The target was the ferrous iron transporter FeoA-like domain-containing protein from Bacillaceae.

Target sequence: MDLHAVQLGEKVKVKDLQQVDALLMKRLNAFGVKEGCQVCMIQKGWFSGACIMECQGQKIGLRKKDLMNIKVEQL

Starting binder sequence: HNQQEEEEILEEFEDLLILMTQLLFNAMDLVRRGASPEELERLRRRFNQKFREAMELARRYGFDTSEAREVHRMFEEVMQQQ

Predicted structure:
Amino acid sequence: MDLHAVQLGEKVKVKDLQQVDALLMKRLNAFGVKEGCQVCMIQKGWFSGACIMECQGQKIGLRKKDLMNIKVEQL
Amino acid sequence: HNQQEEEEILEEFEDLLILMTQLLFNAMDLVRRGASPEELERLRRRFNQKFREAMELARRYGFDTSEAREVHRMFEEVMQQQ
């Protein structure tokens, strides 16, 4: 499944980032987000479709379309 | 050229709103943590820089500013929780 299907507050694990575009991948790498990382969705569908994911205490802003490209699995 | 340029500018505007939203949530964390006035002021300057960039794009290209202004209002409300 992908982040789009994850409920707010649900903790999941990053499974696959192969579909993430290059700019987002650079941002995720800078935050230390990689396959195996535990993440949680904080906000979805806010202003301009802004979504907020949390990883290791860090808030990461994502576009709504980015959620479909981040594959995850339940813990 | 002109259609692609318009799409790129709109994406830049949307990215600025996403960054402002990210900074809003960072501000909530800093305030909860009792961060120093210096840390809060640095975050405020960064937020205001992005807000000014978004408002300039909106002025130049005719984008709606209601969402950017609402995020700004919420940011200031968070920063006043001392």

All structures and binding outcomes described here were predicted by computation, and none was measured in an experiment.

## Variant 1: Q22E

Q22, in the binder's first helix, lay against target I60 and G61 and hydrogen-bonded to the G61 backbone. With Q22E, predicted affinity increased greatly, and this variant became the running best.

Glutamate kept those interactions, formed a salt bridge with target R27 and reached target F31. Binder N26 also gained packing and a backbone hydrogen bond with target K59. The likely advantage was a negative charge beside the arginine, added with almost no change in side-chain shape.

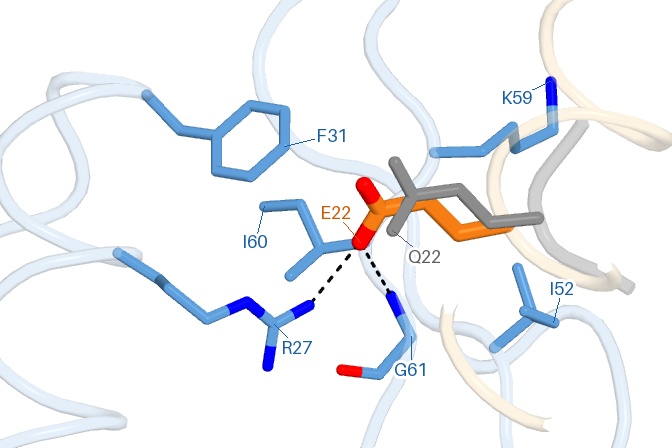
Q22E near target R27, F31, K59, I60 and G61, with the old side chain in gray, the new one in orange and target residues in blue. Throughout, dashed lines are the polar contacts of just the one model drawn; only those that persist from model to model count as bonds in the text.

## Variant 2: L24I

L24I replaced a first-helix leucine that rested against target W46. The substitution was predicted to weaken binding. Isoleucine only grazed W46; binder E22 also lost target F31, and binder E67 lost its hydrogen bond to the target S48 backbone, although binder M74 gained contact with target F47. Branching nearer the backbone probably left the side chain less able to reach the tryptophan.

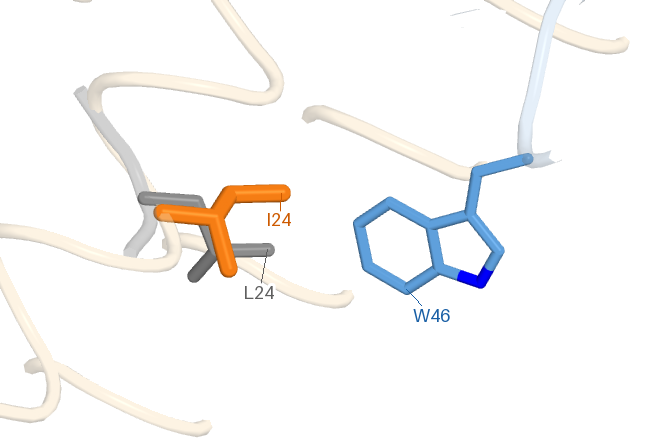
L24I beside target W46.

## Variant 3: E14T

Binder E14, in the first helix, touched target loop residue S48. Predicted affinity was essentially unchanged by E14T, and the running best stayed as it was. The shorter threonine made only marginal contact with S48, suggesting that the glutamate's packing there contributed little.

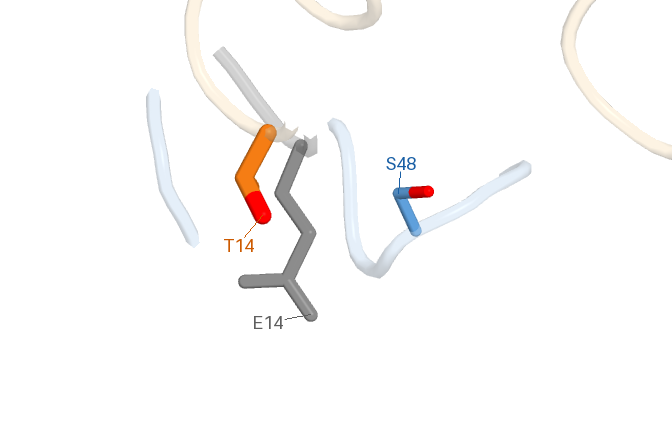
E14T beside target S48.

## Variant 4: V71I

V71I enlarged a residue in the binder's third helix that sat against target F47. It made no appreciable difference to predicted affinity and was not kept. Isoleucine met the same ring, so the extra carbon appeared to fit without adding anything useful.

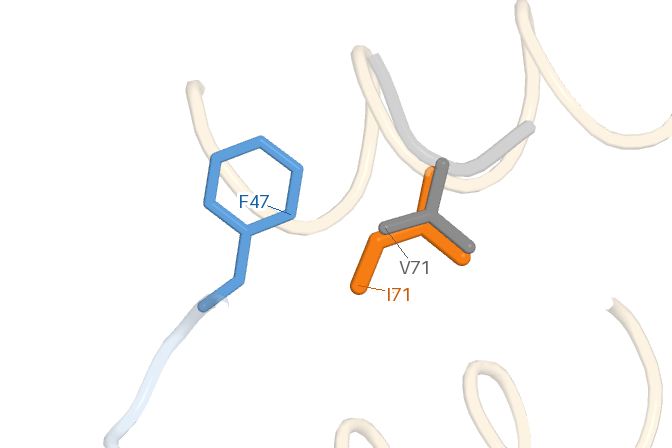
V71I next to target F47.

## Variant 5: F25T

In the first helix, binder F25 spanned target I42, Q43, W46, I52 and K59. F25T was predicted to weaken binding severely.

Threonine still touched W46, I52 and K59 but no longer reached I42 or Q43. Binder T21 lost target I52 and binder E67 lost a hydrogen bond to target S48, while binder M74 picked up target F47. A small polar side chain probably could not cover this broad, largely nonpolar patch as the aromatic ring had.

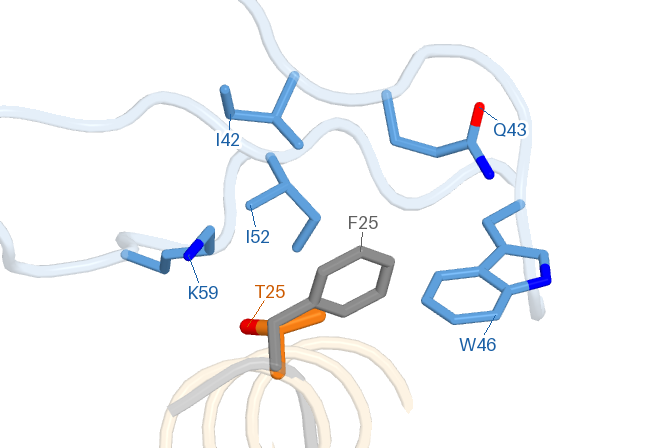
F25T among target I42, Q43, W46, I52 and K59.

## Variant 6: I18W

I18W put tryptophan at a first-helix position where isoleucine contacted target A50, G61, L62 and R63. Predicted affinity decreased sharply. The modelled placement was too uncertain to assign new contacts. The helix seemed to pass close to the target's strands here, which may have left no room for an indole ring.

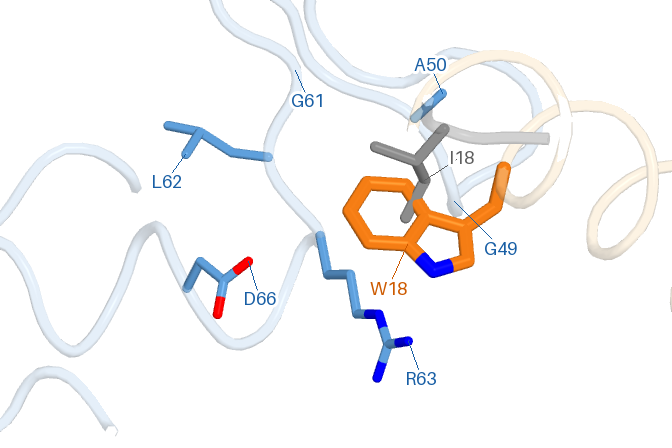
I18W with target G49, A50, G61, L62, R63 and D66.

## Variant 7: V71W

Binder V71, the third-helix neighbour of target F47, was changed to tryptophan. The result was a large decrease in predicted affinity. W71 touched both W46 and F47 of the target, but binder L17 lost target S48 and binder E67 lost its packing against F47. Since isoleucine had been tolerated, the much larger ring plausibly disturbed how neighbouring residues fitted around this loop.

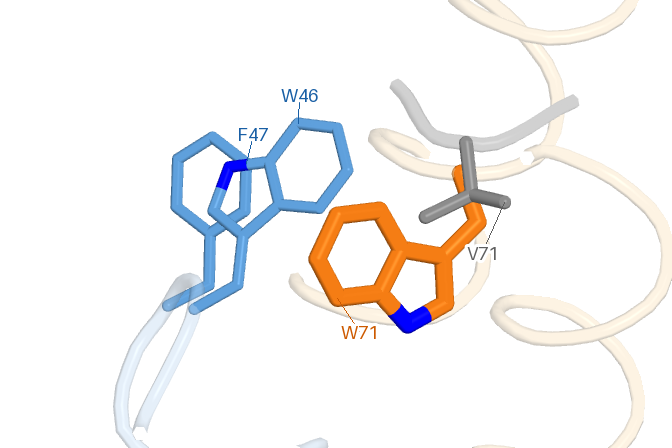
V71W alongside target W46 and F47.

## Variant 8: I18V

I18V removed one carbon from the binder side chain facing target A50, G61, L62 and R63. This was predicted to strengthen binding, and the running best became Q22E/I18V.

Valine touched the same target residues, so the contacts alone did not explain the gain. Taken with the tryptophan result, it suggested a tight site where a smaller nonpolar group let the helix settle more comfortably.

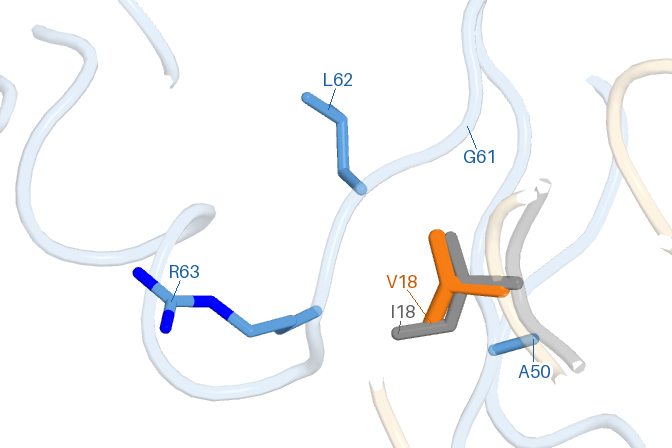
I18V facing target A50, G61, L62 and R63.

## Variant 9: E70Y

Binder E70 lay against target F47 from the third helix. When tyrosine replaced it, predicted affinity decreased relative to the running best. Y70 still contacted F47, and no change in contacts accounted for the loss. Placing an aromatic residue beside a target ring was evidently not enough to improve the modelled fit.

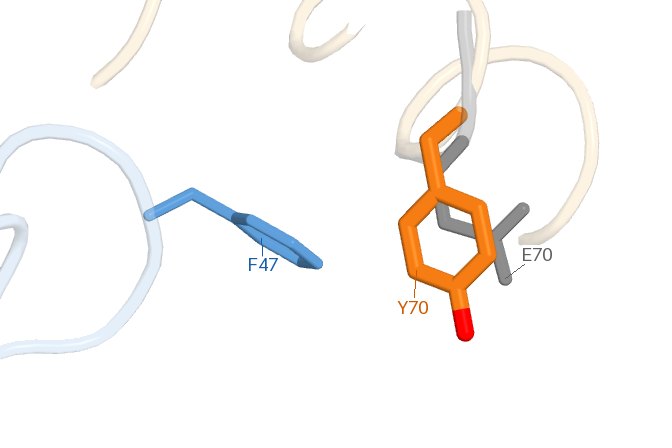
E70Y next to target F47.

## Variant 10: M20A/K50N

M20A/K50N altered the binder's first and second helices at positions with no consistent target contact. Together, the substitutions were predicted to weaken binding.

Neither new residue engaged the target, yet binder D15 lost its salt bridge with target R63, and binder E22 lost contact with target F31. A change in the binder's own packing or helix stability may have spread to the interface, but the two substitutions could not be judged separately.

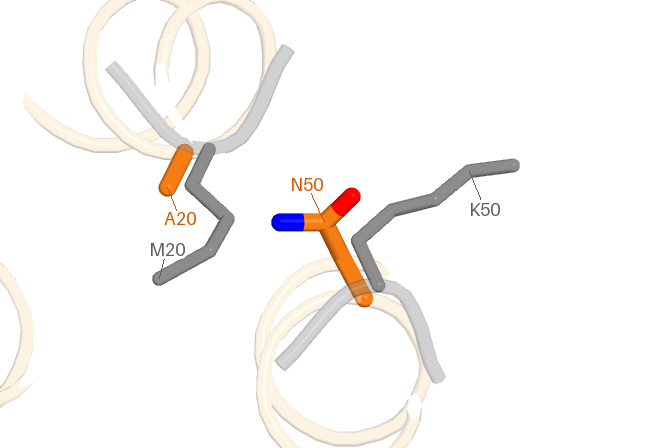
M20A/K50N, with no target residue close enough to be drawn.

## Variant 11: L17I/L30A

L17I/L30A replaced two first-helix leucines: L17 touched target S48, whereas L30 had no lasting contact with the target. Predicted affinity increased, and both substitutions joined Q22E/I18V in the running best.

I17 reached target F47 as well as S48, while A30 stayed out of the interface. Binder E14 gained packing against S48, and binder V18 lost target R63. A better fit to the loop through I17 was a plausible cause, though an indirect contribution from L30A could not be excluded.

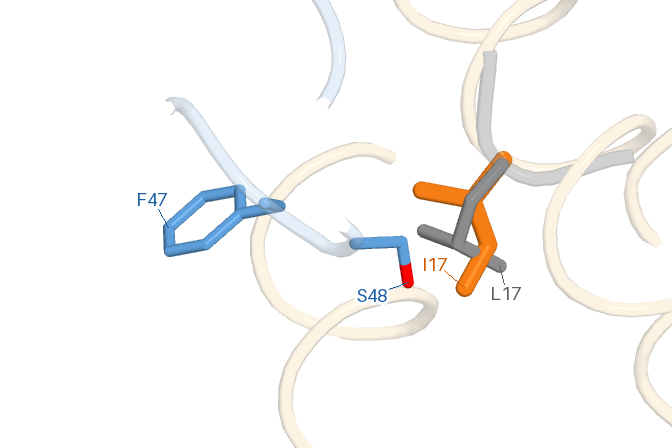
L17I beside target F47 and S48.

## Variant 12: D29S

Binder D29, in the first helix, formed a salt bridge with target K59. D29S left predicted affinity about level and was not carried forward. Serine only brushed the lysine, and the salt bridge was gone. That charge pair may have been worth little, as often happens when water competes for both partners.

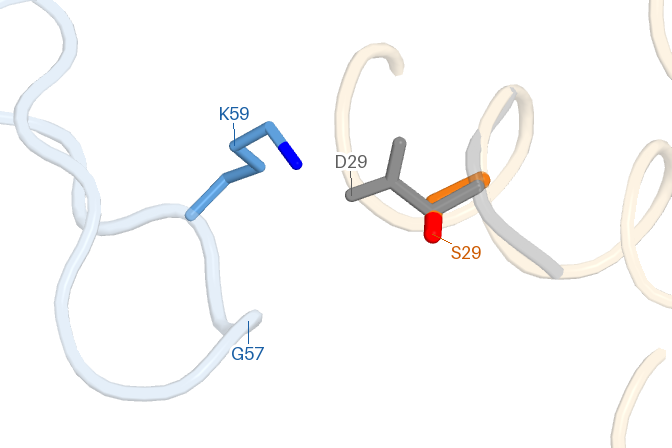
D29S near target G57 and K59.

## Variant 13: M79E

M79E introduced a negative charge into the binder's third helix, at a methionine with no regular target partner. Predicted affinity held steady, so the running best was retained. Glutamate found no partner either, which probably explained why so different a side chain was tolerated.

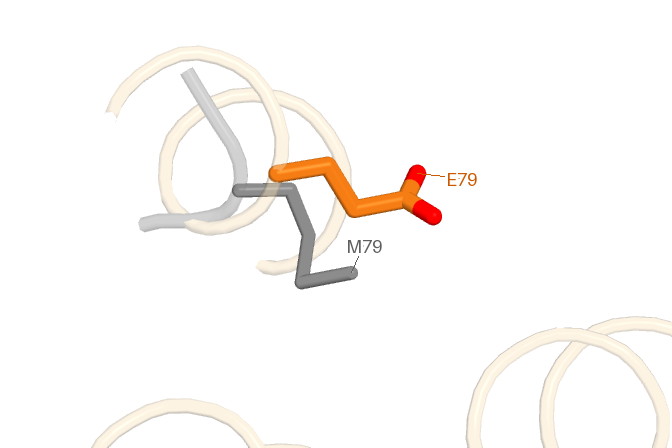
M79E, with no target residue near enough to show.

## Variant 14: T21V/E56G

Binder T21 sat against target W46, A50 and I52 from the first helix, while binder E56, in the second, made no persistent target contact. T21V/E56G was predicted neither to strengthen nor to weaken binding appreciably, and was not adopted.

V21 kept the same neighbours, and G56 remained outside the interface. Valine resembles threonine in shape, so the hydroxyl may have been dispensable, although opposing effects of the two substitutions remained possible.

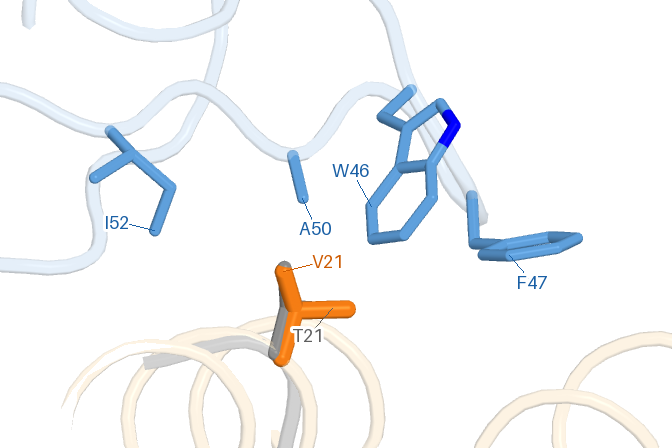
T21V among target W46, F47, A50 and I52.

## Variant 15: L19D

L19D placed aspartate in the first helix where leucine had leaned on target R27. A decrease in predicted affinity followed. Aspartate scarcely reached R27 and formed no salt bridge with it. Leucine had probably covered the nonpolar part of the arginine side chain, and the aspartate, unlike binder E22, seemed poorly placed to pair with its charge.

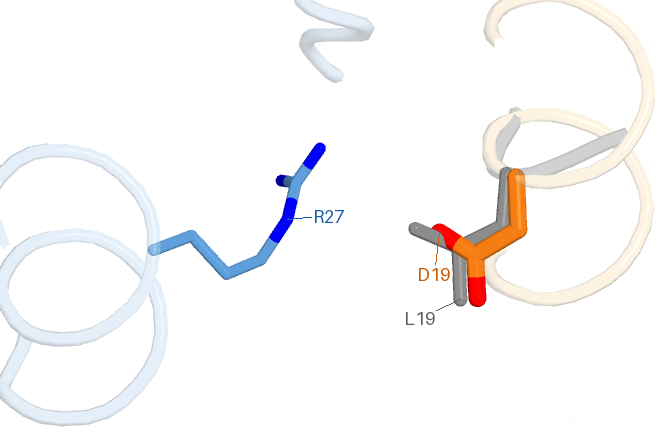
L19D beside target R27.

## Variant 16: N2S

N2, in the loop at the binder's amino terminus, had no stable contact with the target. With N2S, predicted affinity was much the same, and the running best did not change. Serine made no stable contact either, consistent with a terminus that played little part in the interface.

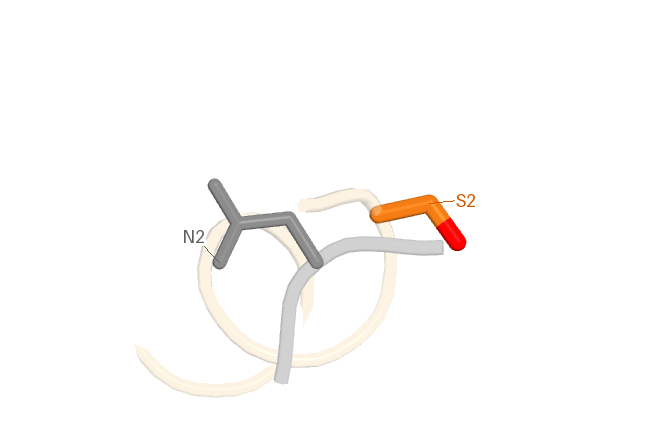
N2S, with no target residue within drawing distance.

## Variant 17: V18W

In the running best, binder V18 fitted against target A50, G61 and L62. Exchanging it for tryptophan was predicted to weaken binding greatly. As with I18W, no reliable bound arrangement emerged. The same outcome in two backgrounds supported the inference that this site had little space for a bulky side chain.

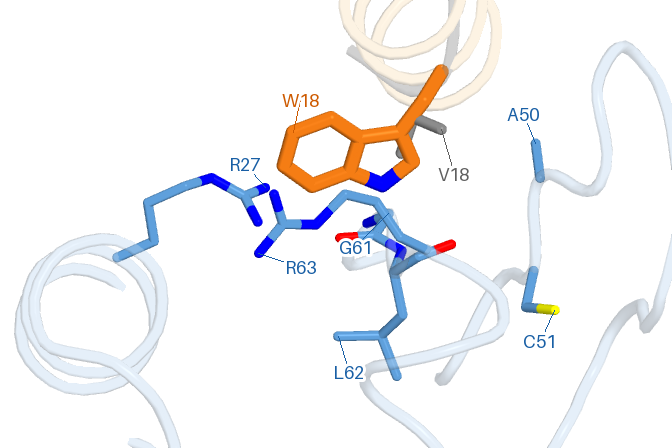
V18W with target R27, A50, C51, G61, L62 and R63.

## Variant 18: F63L

F63L changed a binder loop residue that did not consistently touch the target. Predicted affinity showed no clear change, and the substitution was left out. L63 also stayed off the target. Binder V18 regained contact with target R63, but that contact apparently mattered little.

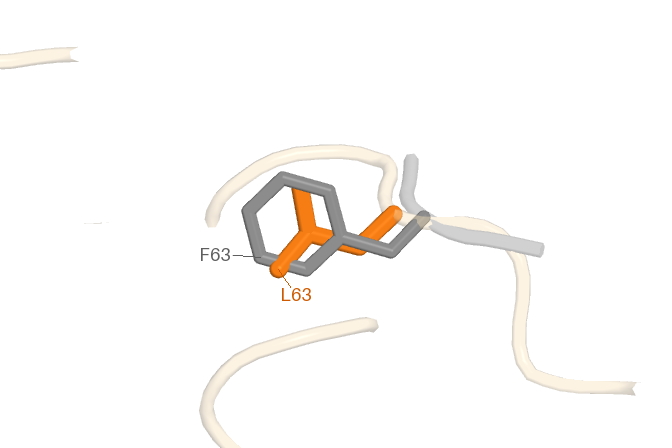
F63L, with no target residue close enough to appear.

## The final design

The best design overall was variant 11, which carried L17I/I18V/Q22E/L30A. Its predicted affinity was far higher than that of the starting binder, and its interface was modelled with confidence.

Final binder sequence: HNQQEEEEILEEFEDLIVLMTELLFNAMDAVRRGASPEELERLRRRFNQKFREAMELARRYGFDTSEAREVHRMFEEVMQQQ

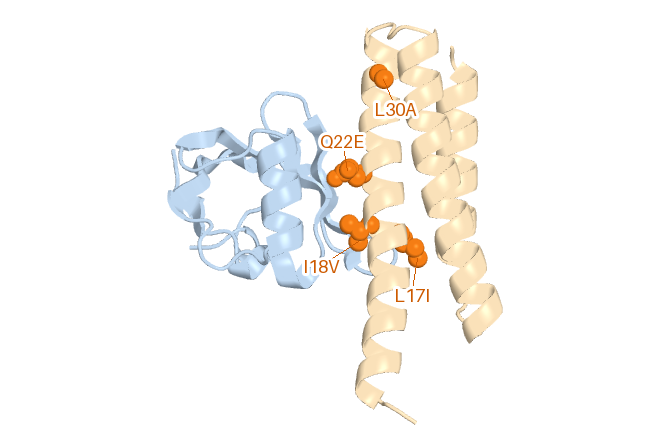
The whole final complex, with the target in pale blue, the binder in pale orange and the side chains of L17I/I18V/Q22E/L30A as orange spheres.

## What the predictions favored

The binder's first helix carried most of the interface. The predictions favored glutamate at binder position 22, pairing with target R27 while hydrogen-bonding to the target G61 backbone, with binder N26 bonding to the same strand at K59. Binder position 18 called for a small nonpolar residue, with valine preferred to isoleucine. Position 25 favored the broad phenylalanine ring, which covered target I42, W46, I52 and K59. Leucine was the preferred residue tested at binder position 19, against target R27, and at 24, against target W46. A compact threonine, or probably valine, suited position 21.

The target loop from W46 to S48 was also held by binder I17 and by E67, E70, V71 and M74 of the third helix. Isoleucine at 17 was favored, though tested only together with L30A, and either valine or isoleucine served at 71. Binder positions 2, 14, 29, 63 and 79 tolerated the substitutions tried.

The predictions argued against tryptophan at binder positions 18 and 71 and threonine at 25 most strongly, and also against aspartate at 19, isoleucine at 24, tyrosine at 70 and the M20A/K50N pair. Overall, they favored side chains sized to each site, with a negative charge placed where it could reach target R27.